The target is an RNA-binding protein from Actinomycetes, with the sequence: MALTKKQTKQLRAMANQLKPLVYVGKNDLTDSAIRQADETIEKRELIKGQVQDGSGMDAREAAERLADALGADVVQVIGNRFVLFRVSKRDDVEHIRLVRE

The starting design is a 90-residue minibinder: SERERIHRELARQILRVIEQIESGQASERVLNRLYQLLPEYIRYAPEEESEEEEQIDEYIFNFLQTLPEEYGFPLNPQAQRFIQIWERQQ

Co-folded model of the target and the binder:
Amino acid sequence: MALTKKQTKQLRAMANQLKPLVYVGKNDLTDSAIRQADETIEKRELIKGQVQDGSGMDAREAAERLADALGADVVQVIGNRFVLFRVSKRDDVEHIRLVRE
Amino acid sequence: SERERIHRELARQILRVIEQIESGQASERVLNRLYQLLPEYIRYAPEEESEEEEQIDEYIFNFLQTLPEEYGFPLNPQAQRFIQIWERQQ
């Protein structure tokens, strides 16, 4: 189910306060990096990533590849940073309440 | 065009200043640089913005909303003007 425009704007507003927790470096998206990102997004639902200098991948490509690997939505790509969202299956995390419509 | 090039360069400079503030360099000097850039960014804005330009404006708007609460800086008239313009376009 795709995010609506209003939901995407909600998540972008929330994301401005986030610090990057996922970094994409020169070694591309390793299985280990994807696994760590998977654990992070399952806990937090909304995460910010950054492509480091010297990577051969721009931020949109990195965001799209990582989102595909995680089953996440790309919420934002600005500069070298990106934001991903995925609803967590865990009942013991604080779920983000998406706006209706 | 020359206006589009200037607008893109101003956007780039604003994004760098925002990054400096977010990385812990939120001083009055850095904030004043942002306030010098915003009026010029508005001046060179195209009549019709691309999707990329609208997303950059939204990012700037969202950042400006955090200045009083997250960083303790009141919004000055230039930030207020940017916010008003962006809100009218929604």

The site spans a helical stretch of the target, carrying Lys9, Arg12, Ala13, Asn16 and Gln17, and strands that present Ile78 and Arg81. The binder lays helix 3 along the helical stretch and against Ile78, while helix 1 meets the strands and the terminal Gln90 hydrogen-bonds to target Lys9. All structures and outcomes here come from computed predictions, not from measurements of binding. Each variant is built on and compared with the best design so far, called the template.

The first variant combines Q55E and N62L in helix 3, where binder Gln55 rests against target Arg12 and binder Asn62 against target Ala13 and Asn16. The predicted effect is negative. No reliable bound arrangement emerges, so the added charge cannot be separated from the lost amide as a cause.

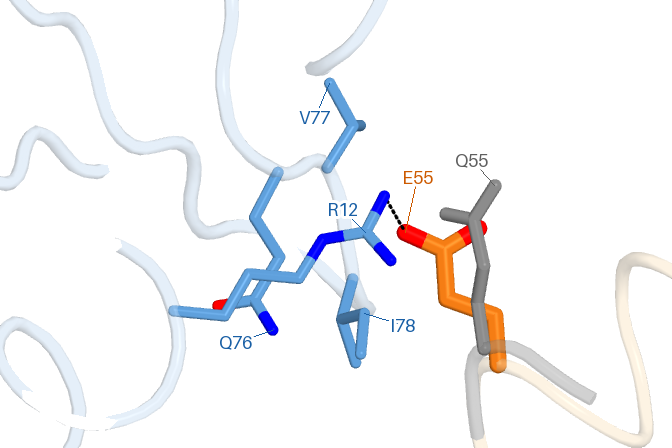
Q55E near target Arg12, Gln76 and Ile78, with the old side chain gray, the new one orange and target residues blue. Each close-up shows one of several predicted models, with close polar atoms joined by dashes; some don't hold up in repeat predictions, and the text doesn't count them.

Y59L replaces a helix 3 tyrosine that lies against target Ile78. The score is essentially unchanged, and the template is kept. Leu59 still contacts Ile78, and its backbone hydrogen-bonds to target Asn16. Other contacts shift: binder Glu19 replaces Glu22 as the partner of target Arg81, and binder Leu15 leaves Ile78. An aromatic ring appears dispensable here.

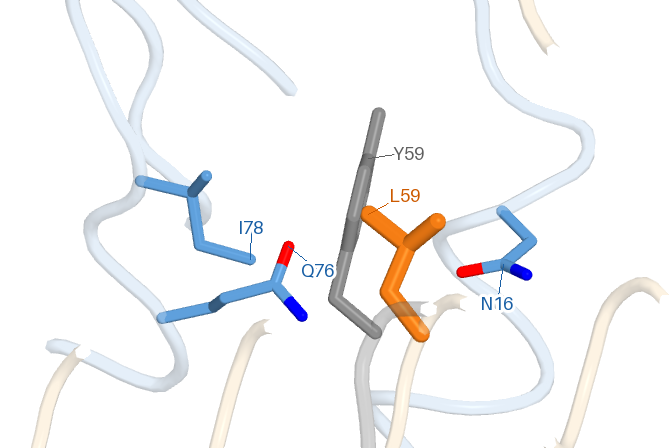
Y59L with target Asn16, Gln76 and Ile78.

E58K and F63D alter binder Glu58, which forms a salt bridge with target Arg12, and binder Phe63, which grazes target Asn16. The result is a large predicted loss, and the binder cannot be placed with confidence. Lysine would plausibly repel the arginine, although exchanging a hydrophobic ring for aspartate may also cost something.

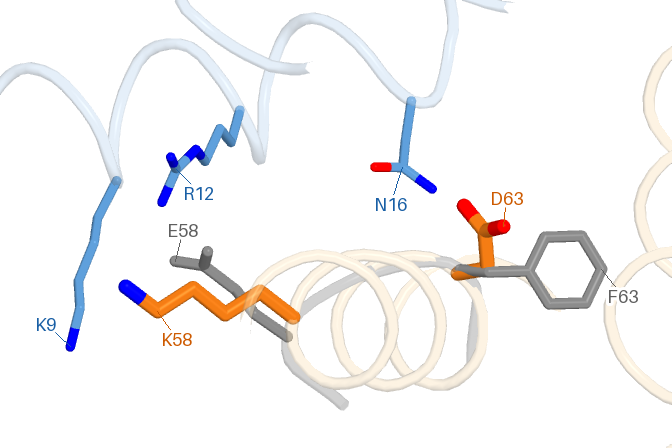
E58K and F63D, laid onto the template's pose, near target Lys9, Arg12 and Asn16.

N62L now appears alone, removing the binder amide beside target Ala13 and Asn16. This variant is inferior by the score and has no dependable pose. Leucine is close to asparagine in size, which suggests that polarity matters next to Asn16. This change could also account for the first variant's result.

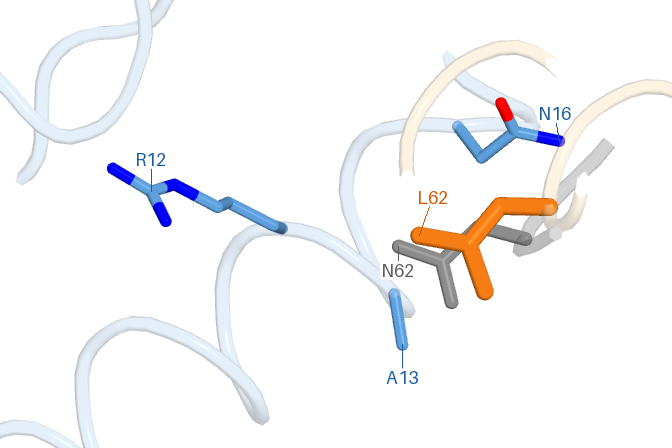
N62L beside target Arg12, Ala13 and Asn16.

E58Q turns the binder carboxylate paired with target Arg12 into a neutral amide. The variant is expected to be a much weaker binder, and its position on the target is uncertain. Because glutamine nearly preserves the shape of glutamate, the negative charge is probably what the site requires.

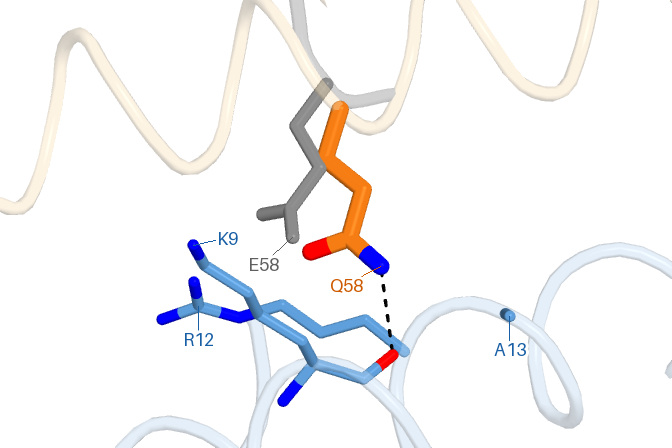
E58Q with target Lys9, Arg12 and Ala13.

E58W and Y59N change neighbouring binder residues that engage target Arg12 and Ile78, respectively. By the model, the design is far less likely to bind. No convincing complex forms, perhaps because a charge pair and a hydrophobic contact are removed together.

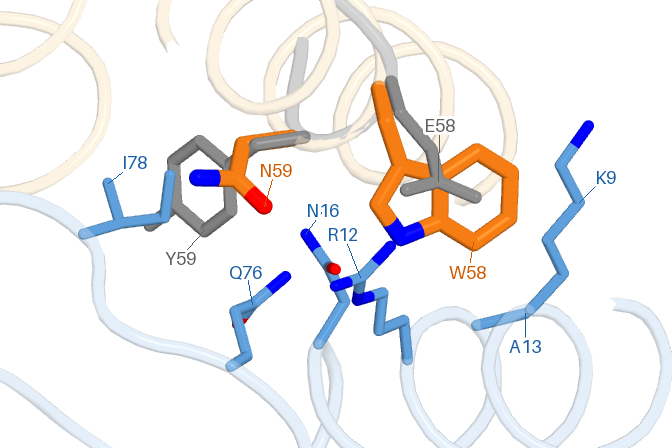
E58W and Y59N, superposed on the template's pose, near target Lys9, Arg12, Asn16 and Ile78.

E58R puts arginine in place of the binder glutamate that bridges to target Arg12. The predicted effect is strongly negative, with no trustworthy pose. A positive side chain facing target Arg12 and nearby Lys9 presumably turns attraction into repulsion.

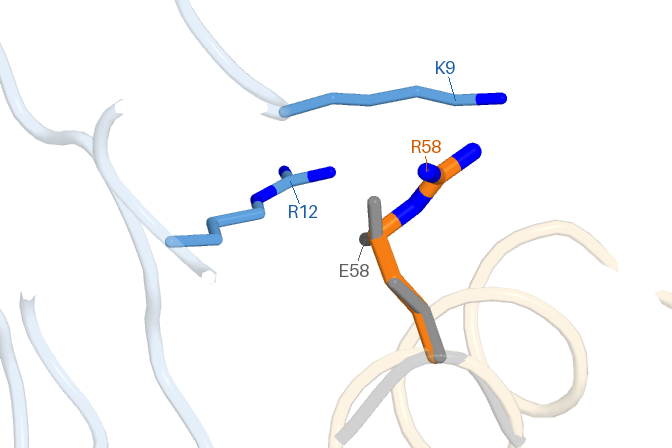
E58R, laid onto the template's pose, with target Lys9 and Arg12.

S23D and Q55L change a helix 1 serine with no lasting target contact and the helix 3 glutamine that leans on target Arg12. The pair gives a predicted gain and becomes the template. Binder Asp23 forms a salt bridge with target Arg81, as does binder Glu19, while Leu55 only brushes target Arg12 and Ile78. A more acidic surface around Arg81 is an attractive explanation, but neither change is tested alone.

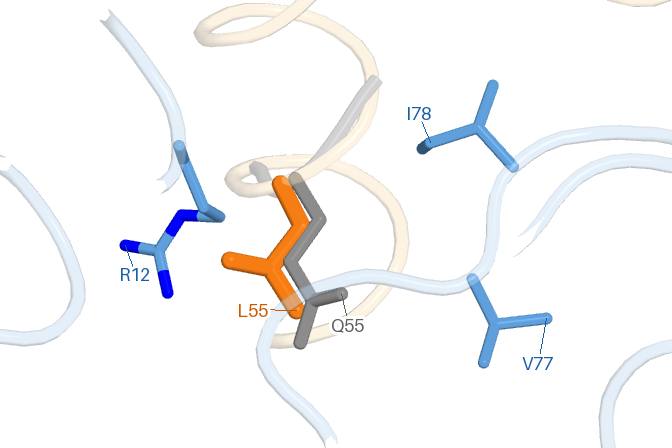
Q55L near target Arg12, Val77 and Ile78.

T66S and E70R lie farther along helix 3, where Thr66 has no persistent partner and Glu70 hydrogen-bonds to target Gln17. The variant is superior by the score, and both changes are carried forward. Ser66 hydrogen-bonds to target Asn16, and Arg70 lies against Gln17 while bonding to the backbone of both residues. A contact between binder Tyr59 and Asn16 is lost. Arginine may suit the free carbonyls at the end of the target helix, though the serine could share the credit.

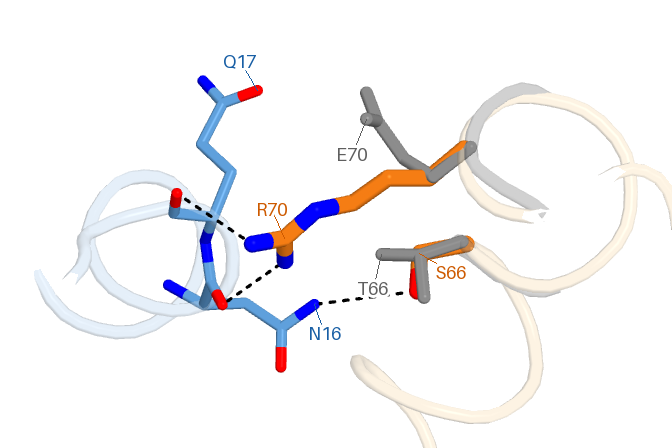
E70R and T66S with target Asn16 and Gln17.

L15M exchanges the helix 1 leucine that touches target Ile78 for methionine. The predicted effect is neutral, so leucine stays. Met15 makes the same contact, as might be expected of a hydrophobic side chain of similar volume.

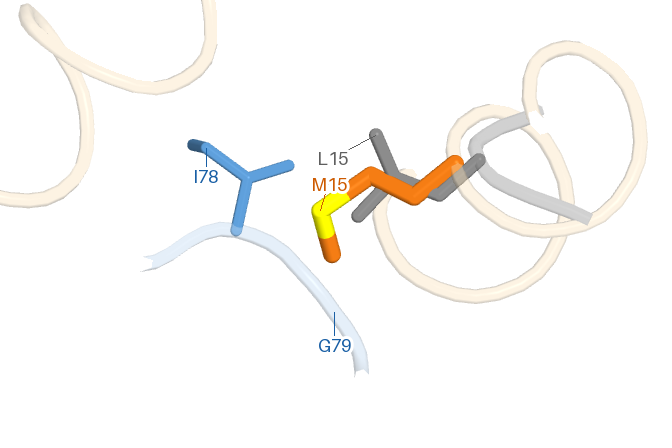
L15M beside target Ile78 and Gly79.

Y59L returns with S66H, altering the binder's tyrosine at target Ile78 and its serine bonded to target Asn16. A large predicted loss follows, and the binding mode is unresolved. Since Y59L was tolerated on the starting design, suspicion falls on histidine crowding Asn16, although the leucine may behave differently on this template.

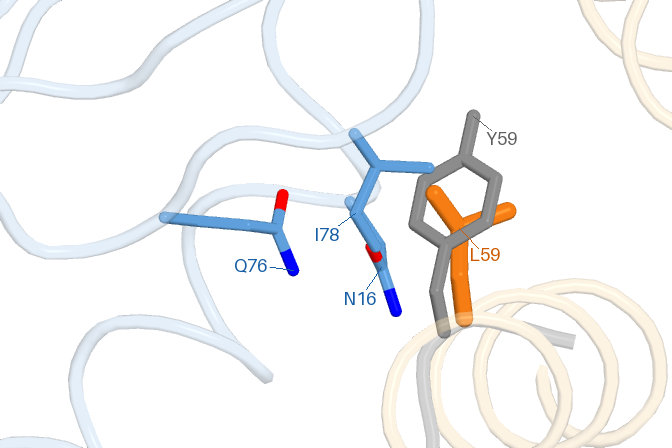
Y59L among target Asn16, Gln76 and Ile78.

I56L accompanies E58Q. Binder Ile56 makes only glancing contact with target Ile78, whereas Glu58 now lies against target Lys9 as well as pairing with Arg12. The variant is far inferior by the score and lacks a credible pose. It resembles E58Q alone, so the missing charge is probably sufficient explanation.

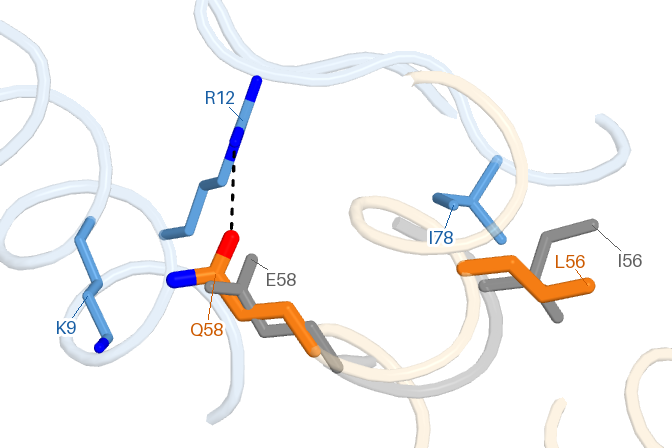
E58Q and I56L with target Lys9, Arg12 and Ile78.

E58V substitutes a small branched side chain for the binder glutamate at target Lys9 and Arg12. Binding is much less likely, by the model, which settles on no clear arrangement. Valine offers neither the reach nor the charge that these basic residues appear to need.

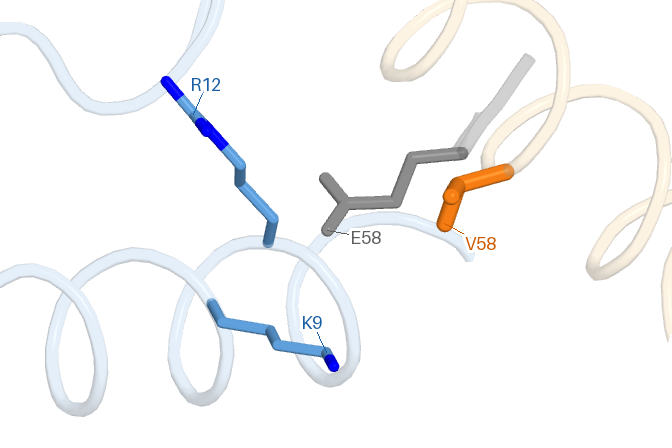
E58V near target Lys9 and Arg12.

N62W places a large ring at binder Asn62, which contacts target Ala13 and Asn16 and, in this template, hydrogen-bonds to Asn16 through its backbone. The design is expected to be a weaker binder. Trp62 still touches both residues, but the bond from binder Ser66 to Asn16 disappears. Together with N62L, this suggests that a compact polar residue best suits the surroundings of Asn16.

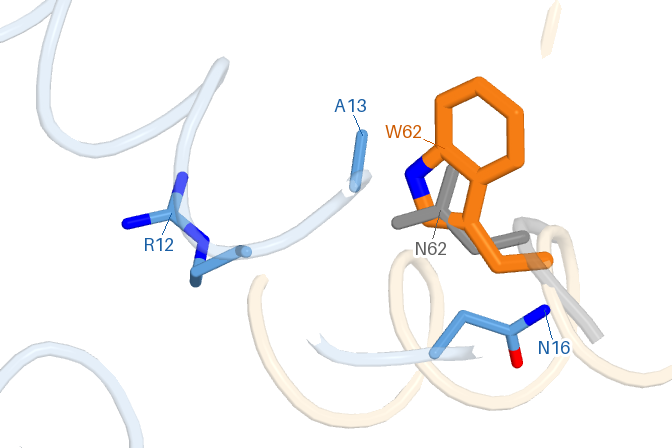
N62W with target Arg12, Ala13 and Asn16.

L15Y and E58W introduce aromatic rings where the binder's leucine meets target Ile78 and its glutamate meets target Lys9 and Arg12. The predicted loss is large, and no pose is well supported. Removal of the salt bridge could explain this, so little can be concluded about tyrosine at position 15.

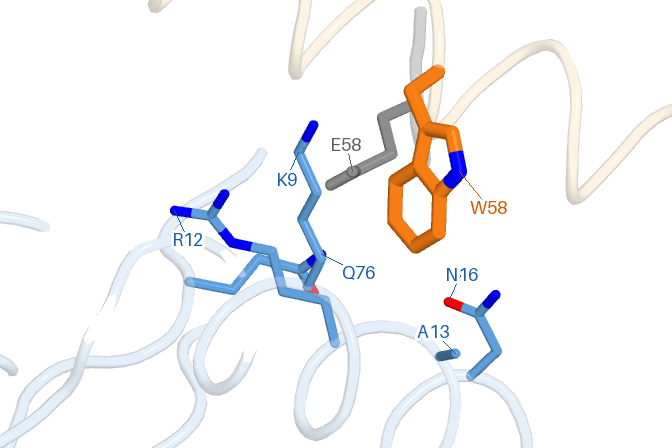
E58W among target Lys9, Arg12, Ala13, Asn16 and Gln76.

L15V shortens the binder leucine that sits against target Ile78. The predicted effect is strongly positive, and this variant becomes the template. Val15 keeps the same partner, so the contacts do not explain the gain. Possibly the smaller side chain fits Ile78 more comfortably than leucine or methionine.

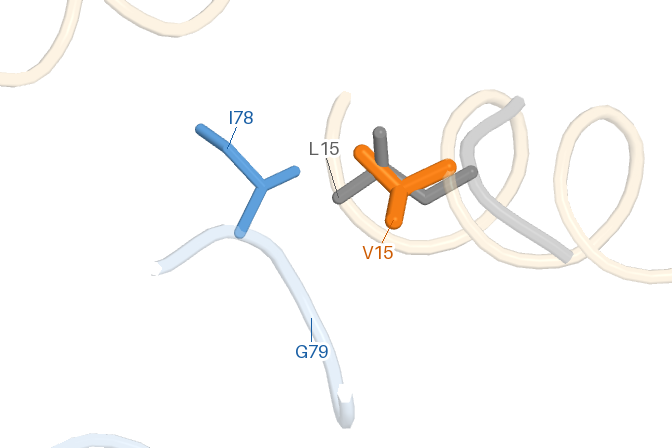
L15V beside target Ile78 and Gly79.

L31A trims a helix 2 leucine with no stable target contact, and R70E restores glutamate where the binder's arginine bonds to the backbone of target Asn16 and Gln17. The variant is inferior by the score and is not retained. Ala31 likewise has no regular partner, and Glu70 only skims Gln17. Loss of the backbone hydrogen bonds is a likely cause, though the alanine might also disturb the binder's own packing.

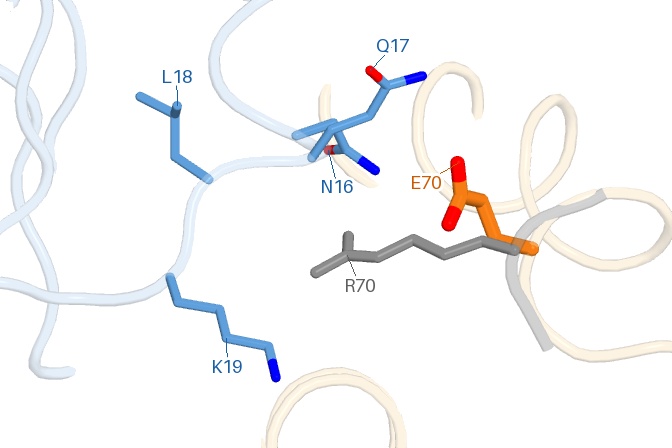
R70E with target Asn16, Gln17, Leu18 and Lys19.

The best design overall carries L15V, S23D, Q55L, T66S and E70R. It is far superior to the starting design by the score, and its interface is predicted with confidence. Its sequence is: SERERIHRELARQIVRVIEQIEDGQASERVLNRLYQLLPEYIRYAPEEESEEEELIDEYIFNFLQSLPERYGFPLNPQAQRFIQIWERQQ

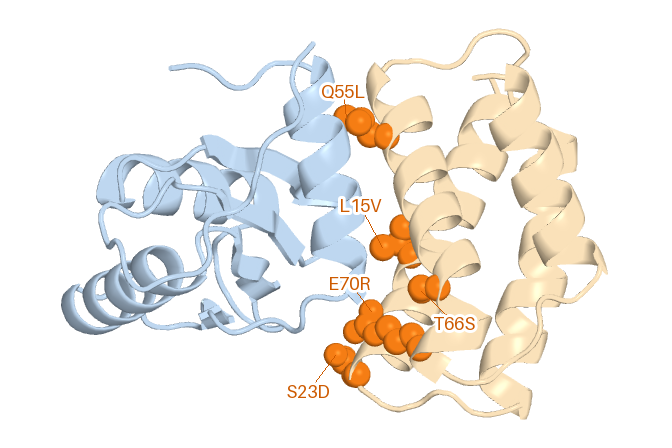
The final complex, with the target pale blue, the binder pale orange and side chains that differ from the start as orange spheres.

The predictions favor a binder that meets this target's arginines with acidic side chains. The clearest preference is for glutamate at binder position 58, against target Arg12 and Lys9, since every variant that replaces it suffers a large predicted loss. On helix 1, Glu22 and Asp23 pair with target Arg81, with Glu19 alongside. Target Ile78 is best met by hydrophobic residues: valine in preference to leucine or methionine at binder position 15, and tyrosine at 59, where leucine is tolerated at least on the starting design. Binder Leu55 lies against target Arg12, and binder Gln90 bonds to target Lys9.

Around target Asn16 and Gln17, the model favors compact polar residues, Asn62 and Ser66, together with Arg70 as a long hydrogen-bond donor to the target backbone, although the evidence for binder positions 66 and 70 comes only from paired changes. The predictions argue against neutral or positive residues at 58 and hydrophobic ones at 62, and more tentatively against histidine at 66 and a return to glutamate at 70.